Student: The target is a hemerythrin-like metal-binding protein from Cyanophyceae: MAIAYWRDEYCTGHQQVDQEHQTLFTLVNTLHDAMIQQADHATLITLLDTLANHTVQHFQSEEELMVAARYPDYARHKQSHDRLKTKVNNLLSQFNCQEIQISLELTEFLTEWLSHHIKGEDQKMIQFFHTQSPLQSSSMVSV

The starting design is a 64-residue minibinder: SMMRRLERLARESRRRVRRARREGDPRELRRATRLFFKTLAYEFALLANPAIEPAADEFIRLAQ

Folding the sequences together gives this model.
């Protein structure tokens, strides 16, 4: 059973960002299902590494969009990205050395983090992009 | 600061996980693992919303 259900409230309206978010939720579900099916350690590590790589790529995509738009809150948003990347890298190391077991608490944490980050920081970012849209400017009374 | 307290609890829970695994204590392993991830969730929640500081304080007190 999936733990990270995609919900309409997660939609930002930005096609690339929404697609990347859906991919991340799918990867969390794949890892969660593998744990329920009692997949071996090597399989779980591979799935977690795949999720981590997609997370890094997704954060890079958002950061490039923020730089291009000159987003005023870029530094704070990137700080959230960097903190998660650091935590995920530490978790990968700890799981590889078997200091911590990959468990359902991990996918619960990732789901909760993704939900809050998307609904908060990402929505705020996309709302700023909409105020900079030429289409939105064209639709104002001054046309 | 509350963030430092949460970071300390996370380090302590990680040490407990390692010890429980080394000693073959599955009840402590599960308990310490849950504590570790719940502490991480509070770290990120506090960054997003300082208003949860009282809830984080209660969580730390109950975990000790």
């Amino acid at each position: 059973m999936a733990i990270a259900y995609w919900r309409d409230e997660y939609c930002t309206g930005h096609q690339q960002v929404d697609q990347e978010h859906q991919t991340l939720f799918t990867l969390v579900n794949t890892l969660h299902d593998a744990m329920i099916q009692q997949a071996d350690h090597a399989t779980l590590i591979t799935l977690l590494d795949t999720l981590a790589n997609h997370t890094v790529q997704h954060f890079q995509s958002e950061e490039e969009l923020m730089v291009a738009a000159r987003y005023p809150d870029y530094a704070r948003h990137k700080q959230s990205h960097d903190r998660l990347k650091t935590k995920v890298n530490n978790l990968l190391s700890q799981f590889n050395c078997q200091e911590i077991q990959i468990s359902l608490e991990l996918t619960e944490f990732l789901t909760e983090w993704l939900s809050h980050h998307i609904k908060g920081e990402d929505q705020k970012m996309i709302q700023f992009f909409h105020t900079q849209s030429p289409l939105q400017s064209s639709s104002m009374v001054s046309v | 600061s509350m963030m430092r307290r949460l970071e300390r609890l996370a380090r302590e829970s990680r040490r407990r996980v390692r010890r429980a695994r080394r000693e073959g204590d599955p009840r402590e392993l599960r308990r310490a693992t849950r504590l570790f991830f719940k502490t991480l969730a509070y770290e990120f929640a506090l960054l997003a919303n300082p208003a949860i500081e009282p809830a984080a304080d209660e969580f730390i007190r109950l975990a000790q």

Where do they meet?

Tutor: Every structure and outcome here is a prediction, with no binding measurements behind it. The binder's second helix lies against a hydrophobic patch on the target's helices, including L84, L91, L106, F109 and W113, bordered by charged R83, K87 and E105. Its first helix meets the target loop from Q98 to Q101.

Student: What about R14→Q, R18→N and F44→I together?

Tutor: In the first helix, R14 touches target I100 and R18 touches E99. In the second, F44 nestles among target R83, L84, K87, F109 and W113. The variant ranks lower than the start and has no reliable pose. Isoleucine may fill the ring's space poorly, but the substitutions cannot be judged separately.

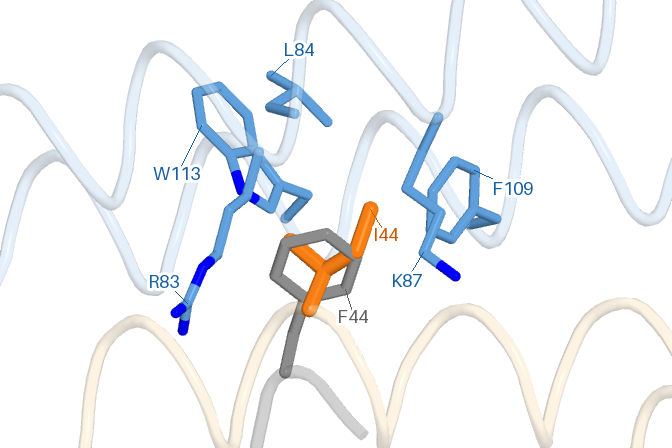
F44→I, with the old side chain gray, the new one orange, and target R83, L84, K87, F109 and W113 blue. In every panel, a dashed line is a polar contact in that particular model; only those that persist from model to model count as bonds in the text.

Student: And R14→E, R34→K and F37→I?

Tutor: R14 touches target I100, while in the second helix R34 forms a salt bridge with target E105 and F37 contacts L91, E105, L106 and F109. Predicted affinity falls, so the start stays. The placement is too uncertain to say why.

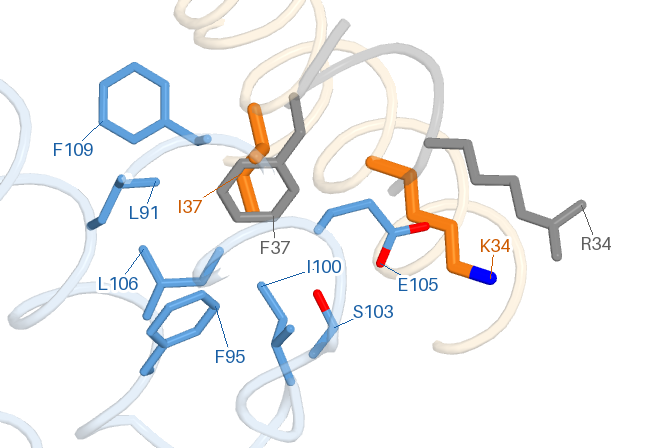
F37→I and R34→K near target L91, E105, L106 and F109.

Student: What does A48→E do?

Tutor: A48, in the second helix, has no consistent target contact. This substitution is predicted to strengthen binding greatly, giving the best design so far. E48 rests against target L84 and H117 and hydrogen-bonds to W113 and H117. Its carboxylate probably reaches ring NH groups, an interaction alanine cannot offer.

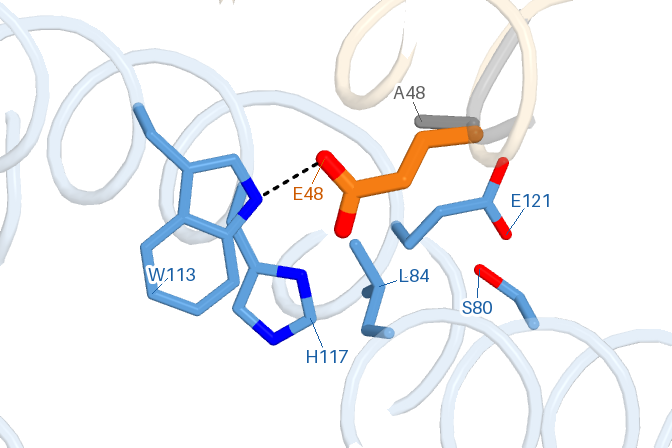
A48→E near target L84, W113 and H117, with the old binder overlaid on the new pose.

Student: Keeping E48, what about T33→K?

Tutor: T33, also in the second helix, touches target E105. The variant ranks higher and is carried forward. K33 forms a salt bridge with E105, so charge pairing likely explains the gain, even though binder R34 stops resting against E105.

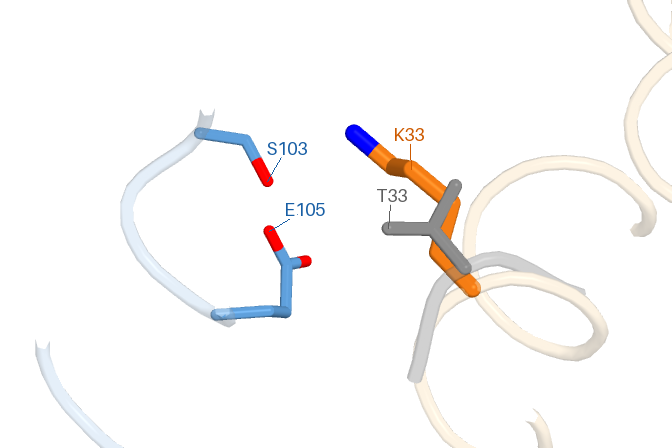
T33→K beside target S103 and E105.

Student: How does F44→R fare?

Tutor: F44 now sits among target L84, K87, V88, F109 and W113. Predicted affinity falls sharply, and no dependable pose emerges. This largely hydrophobic pocket presumably suits an aromatic ring much better than a positive charge beside K87.

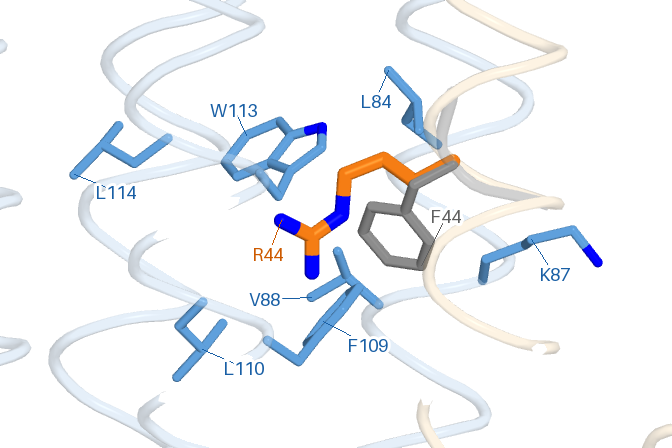
F44→R overlaid on the earlier pose, among target L84, K87, V88, F109 and W113.

Student: What about R21→A, F37→L and L47→I?

Tutor: R21, in the first helix, touches target Q101, and F37 contacts F95, I100, E105 and L106. L47, in the second helix, lies against target R83, L84 and K87, with a backbone hydrogen bond to S80. The variant is far inferior by the score and cannot be placed with confidence. Losing the F37 ring may matter, though it is not isolated.

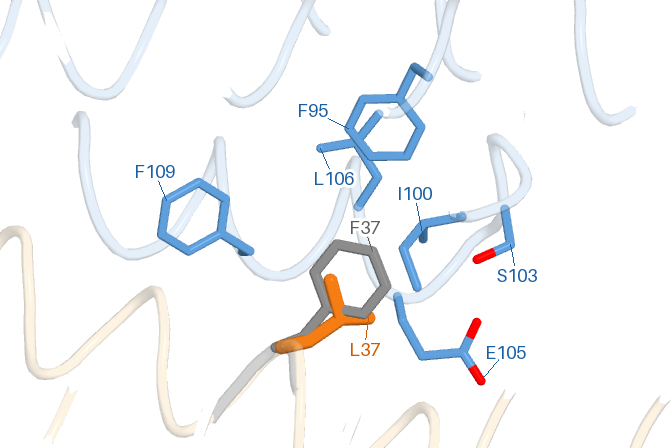
F37→L overlaid on the earlier pose, near target F95, I100, E105 and L106.

Student: And F37→I, L40→G and F44→R?

Tutor: F37 and F44 occupy their pockets, and L40 between them touches target L91 and F109. This ranks far lower, with no trustworthy pose. F44→R alone could account for that, although glycine also removes a side chain and may loosen the helix.

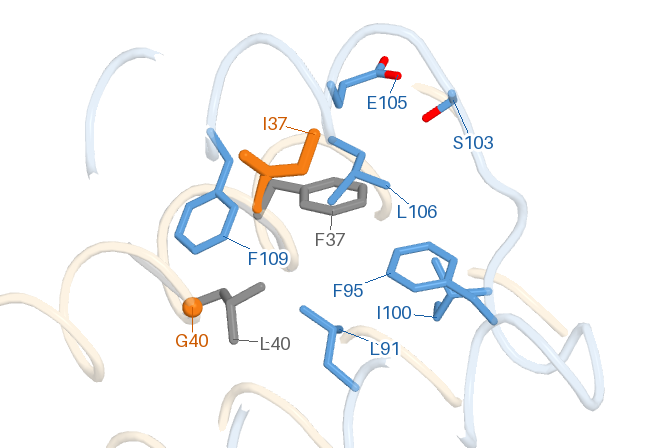
F37→I and L40→G overlaid on the earlier pose, near target L91, F95, L106 and F109.

Student: Suppose F37→I comes with E43→M and F44→A?

Tutor: Alongside the two rings, E43 forms a salt bridge with target K87. The combination is predicted to weaken binding greatly, and its pose is unresolved. Removing both rings and a charge pair plausibly strips away too much interface.

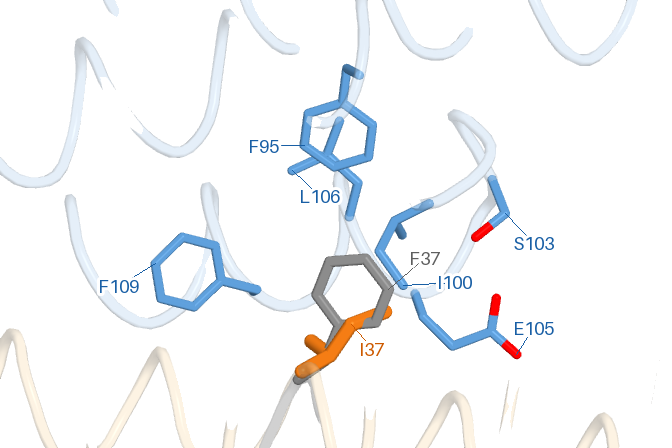
F37→I overlaid on the earlier pose, near target F95, I100, E105 and L106.

Student: What about R21→E, L47→I and L62→E?

Tutor: R21 touches target Q101, L47 meets S80, R83, L84 and K87, and L62 in the third helix has no regular partner on the target. The variant is superior by the score and becomes the best design so far. I47 keeps leucine's contacts and adds packing against S80, E21 only grazes Q101, and E62 stays unengaged. The extra packing may help, but no single substitution can take the credit.

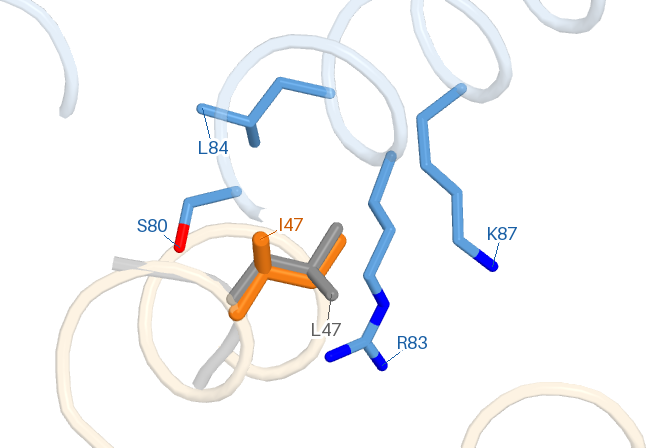
L47→I beside target S80, R83, L84 and K87.

Student: From there, what does R14→E do?

Tutor: R14 now hydrogen-bonds to target Q94 and lies against Q94 and E99. Predicted affinity falls steeply. E14 instead hydrogen-bonds to target N90 and touches I100, while binder K33 loses its salt bridge and I47 its backbone hydrogen bond. Repulsion from target E99 may unsettle the wider interface.

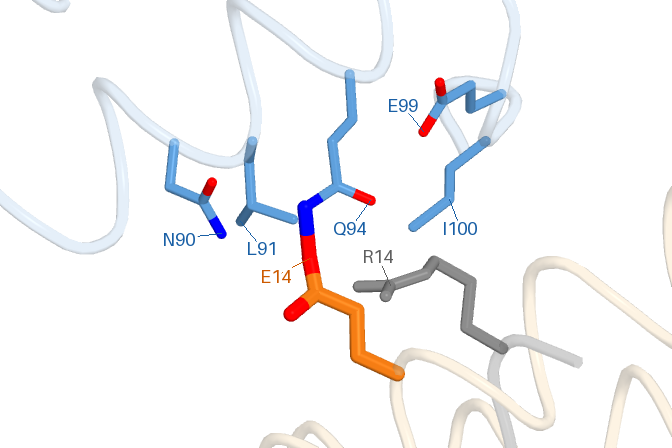
R14→E near target N90, Q94, E99 and I100.

Student: And R34→K alone?

Tutor: R34 has no persistent target contact in this design. The ranking is essentially unchanged, so arginine stays. Lysine finds no partner either, and keeping the charge probably makes the swap easy to tolerate.

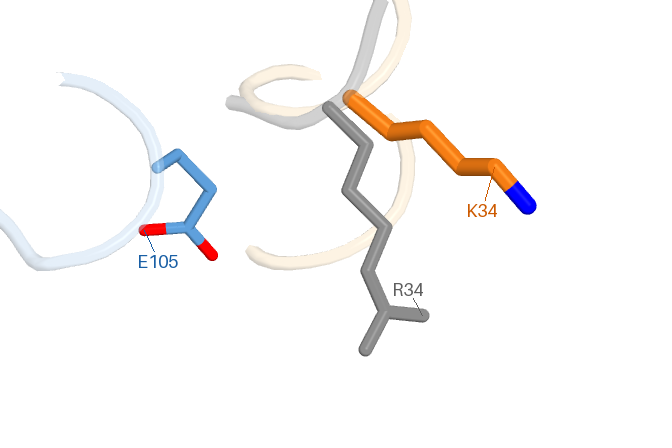
R34→K near target E105.

Student: How about R14→N, R18→Y and E48→R?

Tutor: R14 meets target Q94 and E99, R18 just brushes Q98 and E99, and E48 hydrogen-bonds to W113 and H117. The variant ranks far lower and lacks a credible pose. Arginine cannot replace glutamate as a hydrogen-bond acceptor, which may contribute, as may losing R14.

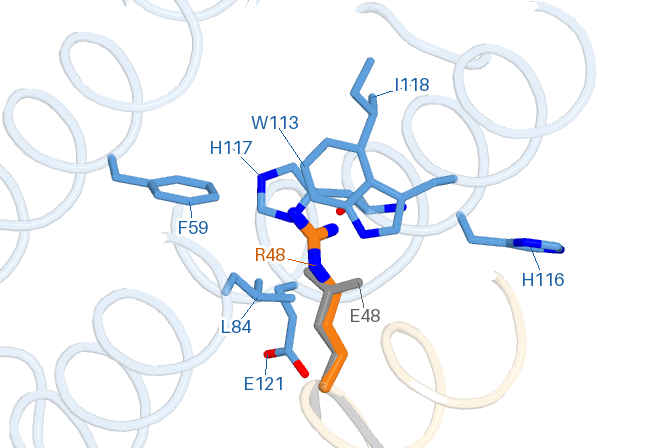
E48→R overlaid on the earlier pose, near target L84, W113, H117 and E121.

Student: What happens with M3→G?

Tutor: M3, early in the first helix, only skims target R83 and K87. The substitution is predicted to weaken binding. G3 makes no lasting contact, and binder E48 loses its packing against target W113. That also happens with R34→K at no clear cost, so the contacts explain little. Glycine may destabilize the helix.

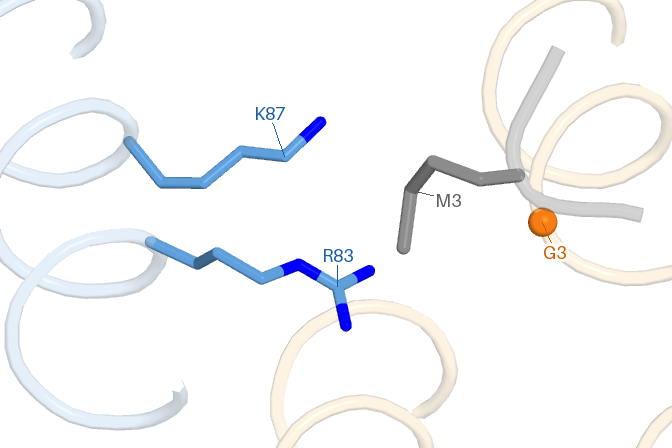
M3→G near target R83 and K87.

Student: And R11→E, F36→L and E48→D?

Tutor: R11, in the first helix, has no stable target contact. F36, in the second, lies against target L91 and I100, and E48 meets L84, W113 and H117. By the score, this variant is far inferior. The pose shifts: E11 remains unengaged, L36 merely grazes target Q94 and I100, and D48 hydrogen-bonds to S80, with a backbone hydrogen bond to H116. Binder K33 also loses its salt bridge. Aspartate may be too short for glutamate's partners, though the other substitutions could share the blame.

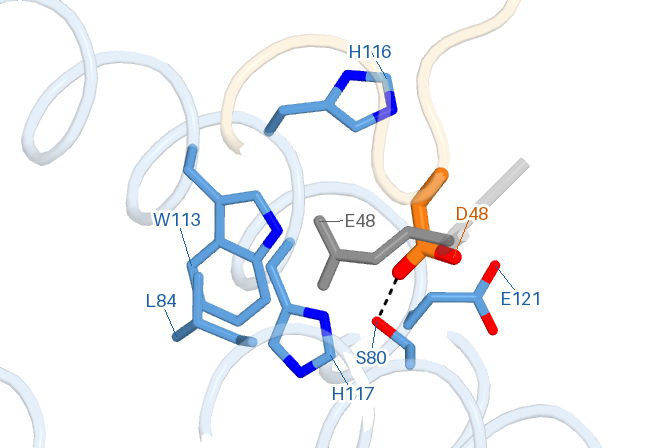
E48→D near target S80, W113, H116 and H117.

Student: What about E21→Q?

Tutor: E21 has only a glancing contact with target Q101. Predicted affinity holds about level, and E21 stays. Q21 touches Q101 just as lightly, suggesting the negative charge matters little.

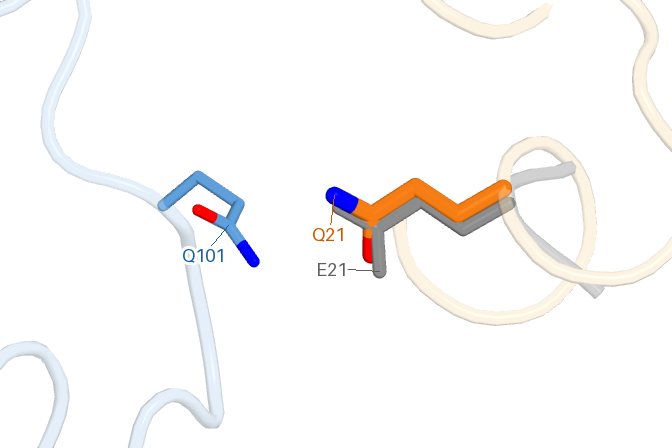
E21→Q beside target Q101.

Student: How do R14→Y, F36→W and E48→Y fare?

Tutor: R14 contacts target Q94 and E99, F36 contacts L91 and I100, and E48 hydrogen-bonds to W113 and H117. The variant ranks far lower, with no convincing placement. Bulky rings may crowd these sites or disrupt the polar contacts, but their separate effects are unknown.

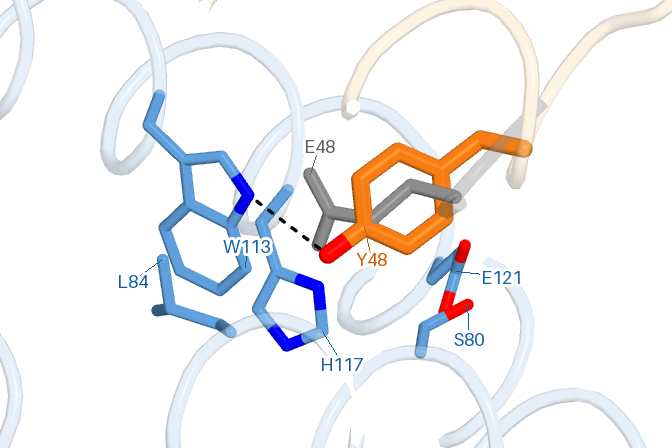
E48→Y near target L84, W113 and H117.

Student: And E21→S?

Tutor: Again, E21 only brushes target Q101. The variant ranks about the same and is not carried forward. S21 has no sustained target contact, so that light touch seems dispensable.

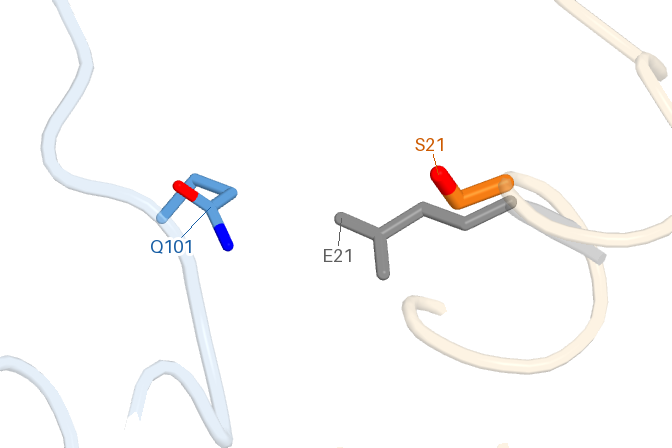
E21→S beside target Q101.

Student: Which design is best overall?

Tutor: The one carrying R21→E, T33→K, L47→I, A48→E and L62→E. It ranks far higher than the start, with a confidently predicted interface: SMMRRLERLARESRRRVRRAEREGDPRELRRAKRLFFKTLAYEFALIENPAIEPAADEFIREAQ

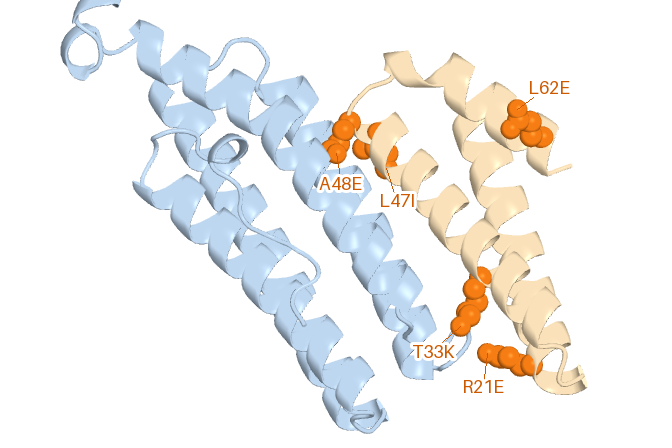
The whole final complex, with the target pale blue, the binder pale orange, and side chains that differ from the start as orange spheres.

Student: So what does this target want from a binder?

Tutor: The predictions favor a hydrophobic helix face, with F36, F37, L40, F44 and I47 covering the target's patch. The case for an aromatic ring is clearest at F44, since the others change only in combinations.

Around that face, they favor matched polar side chains: E48 reaching target W113 and H117, K33 pairing with E105, and R14 beside Q94 and E99. Binder E7 and E43 also form modelled salt bridges with target K87. Binder position 21 tolerates several polar residues, and 34 accepts lysine.

They disfavor arginine at 44, glutamate at 14 and glycine at 3. Less directly, they also argue against replacing E48 or trading the interface rings for smaller side chains.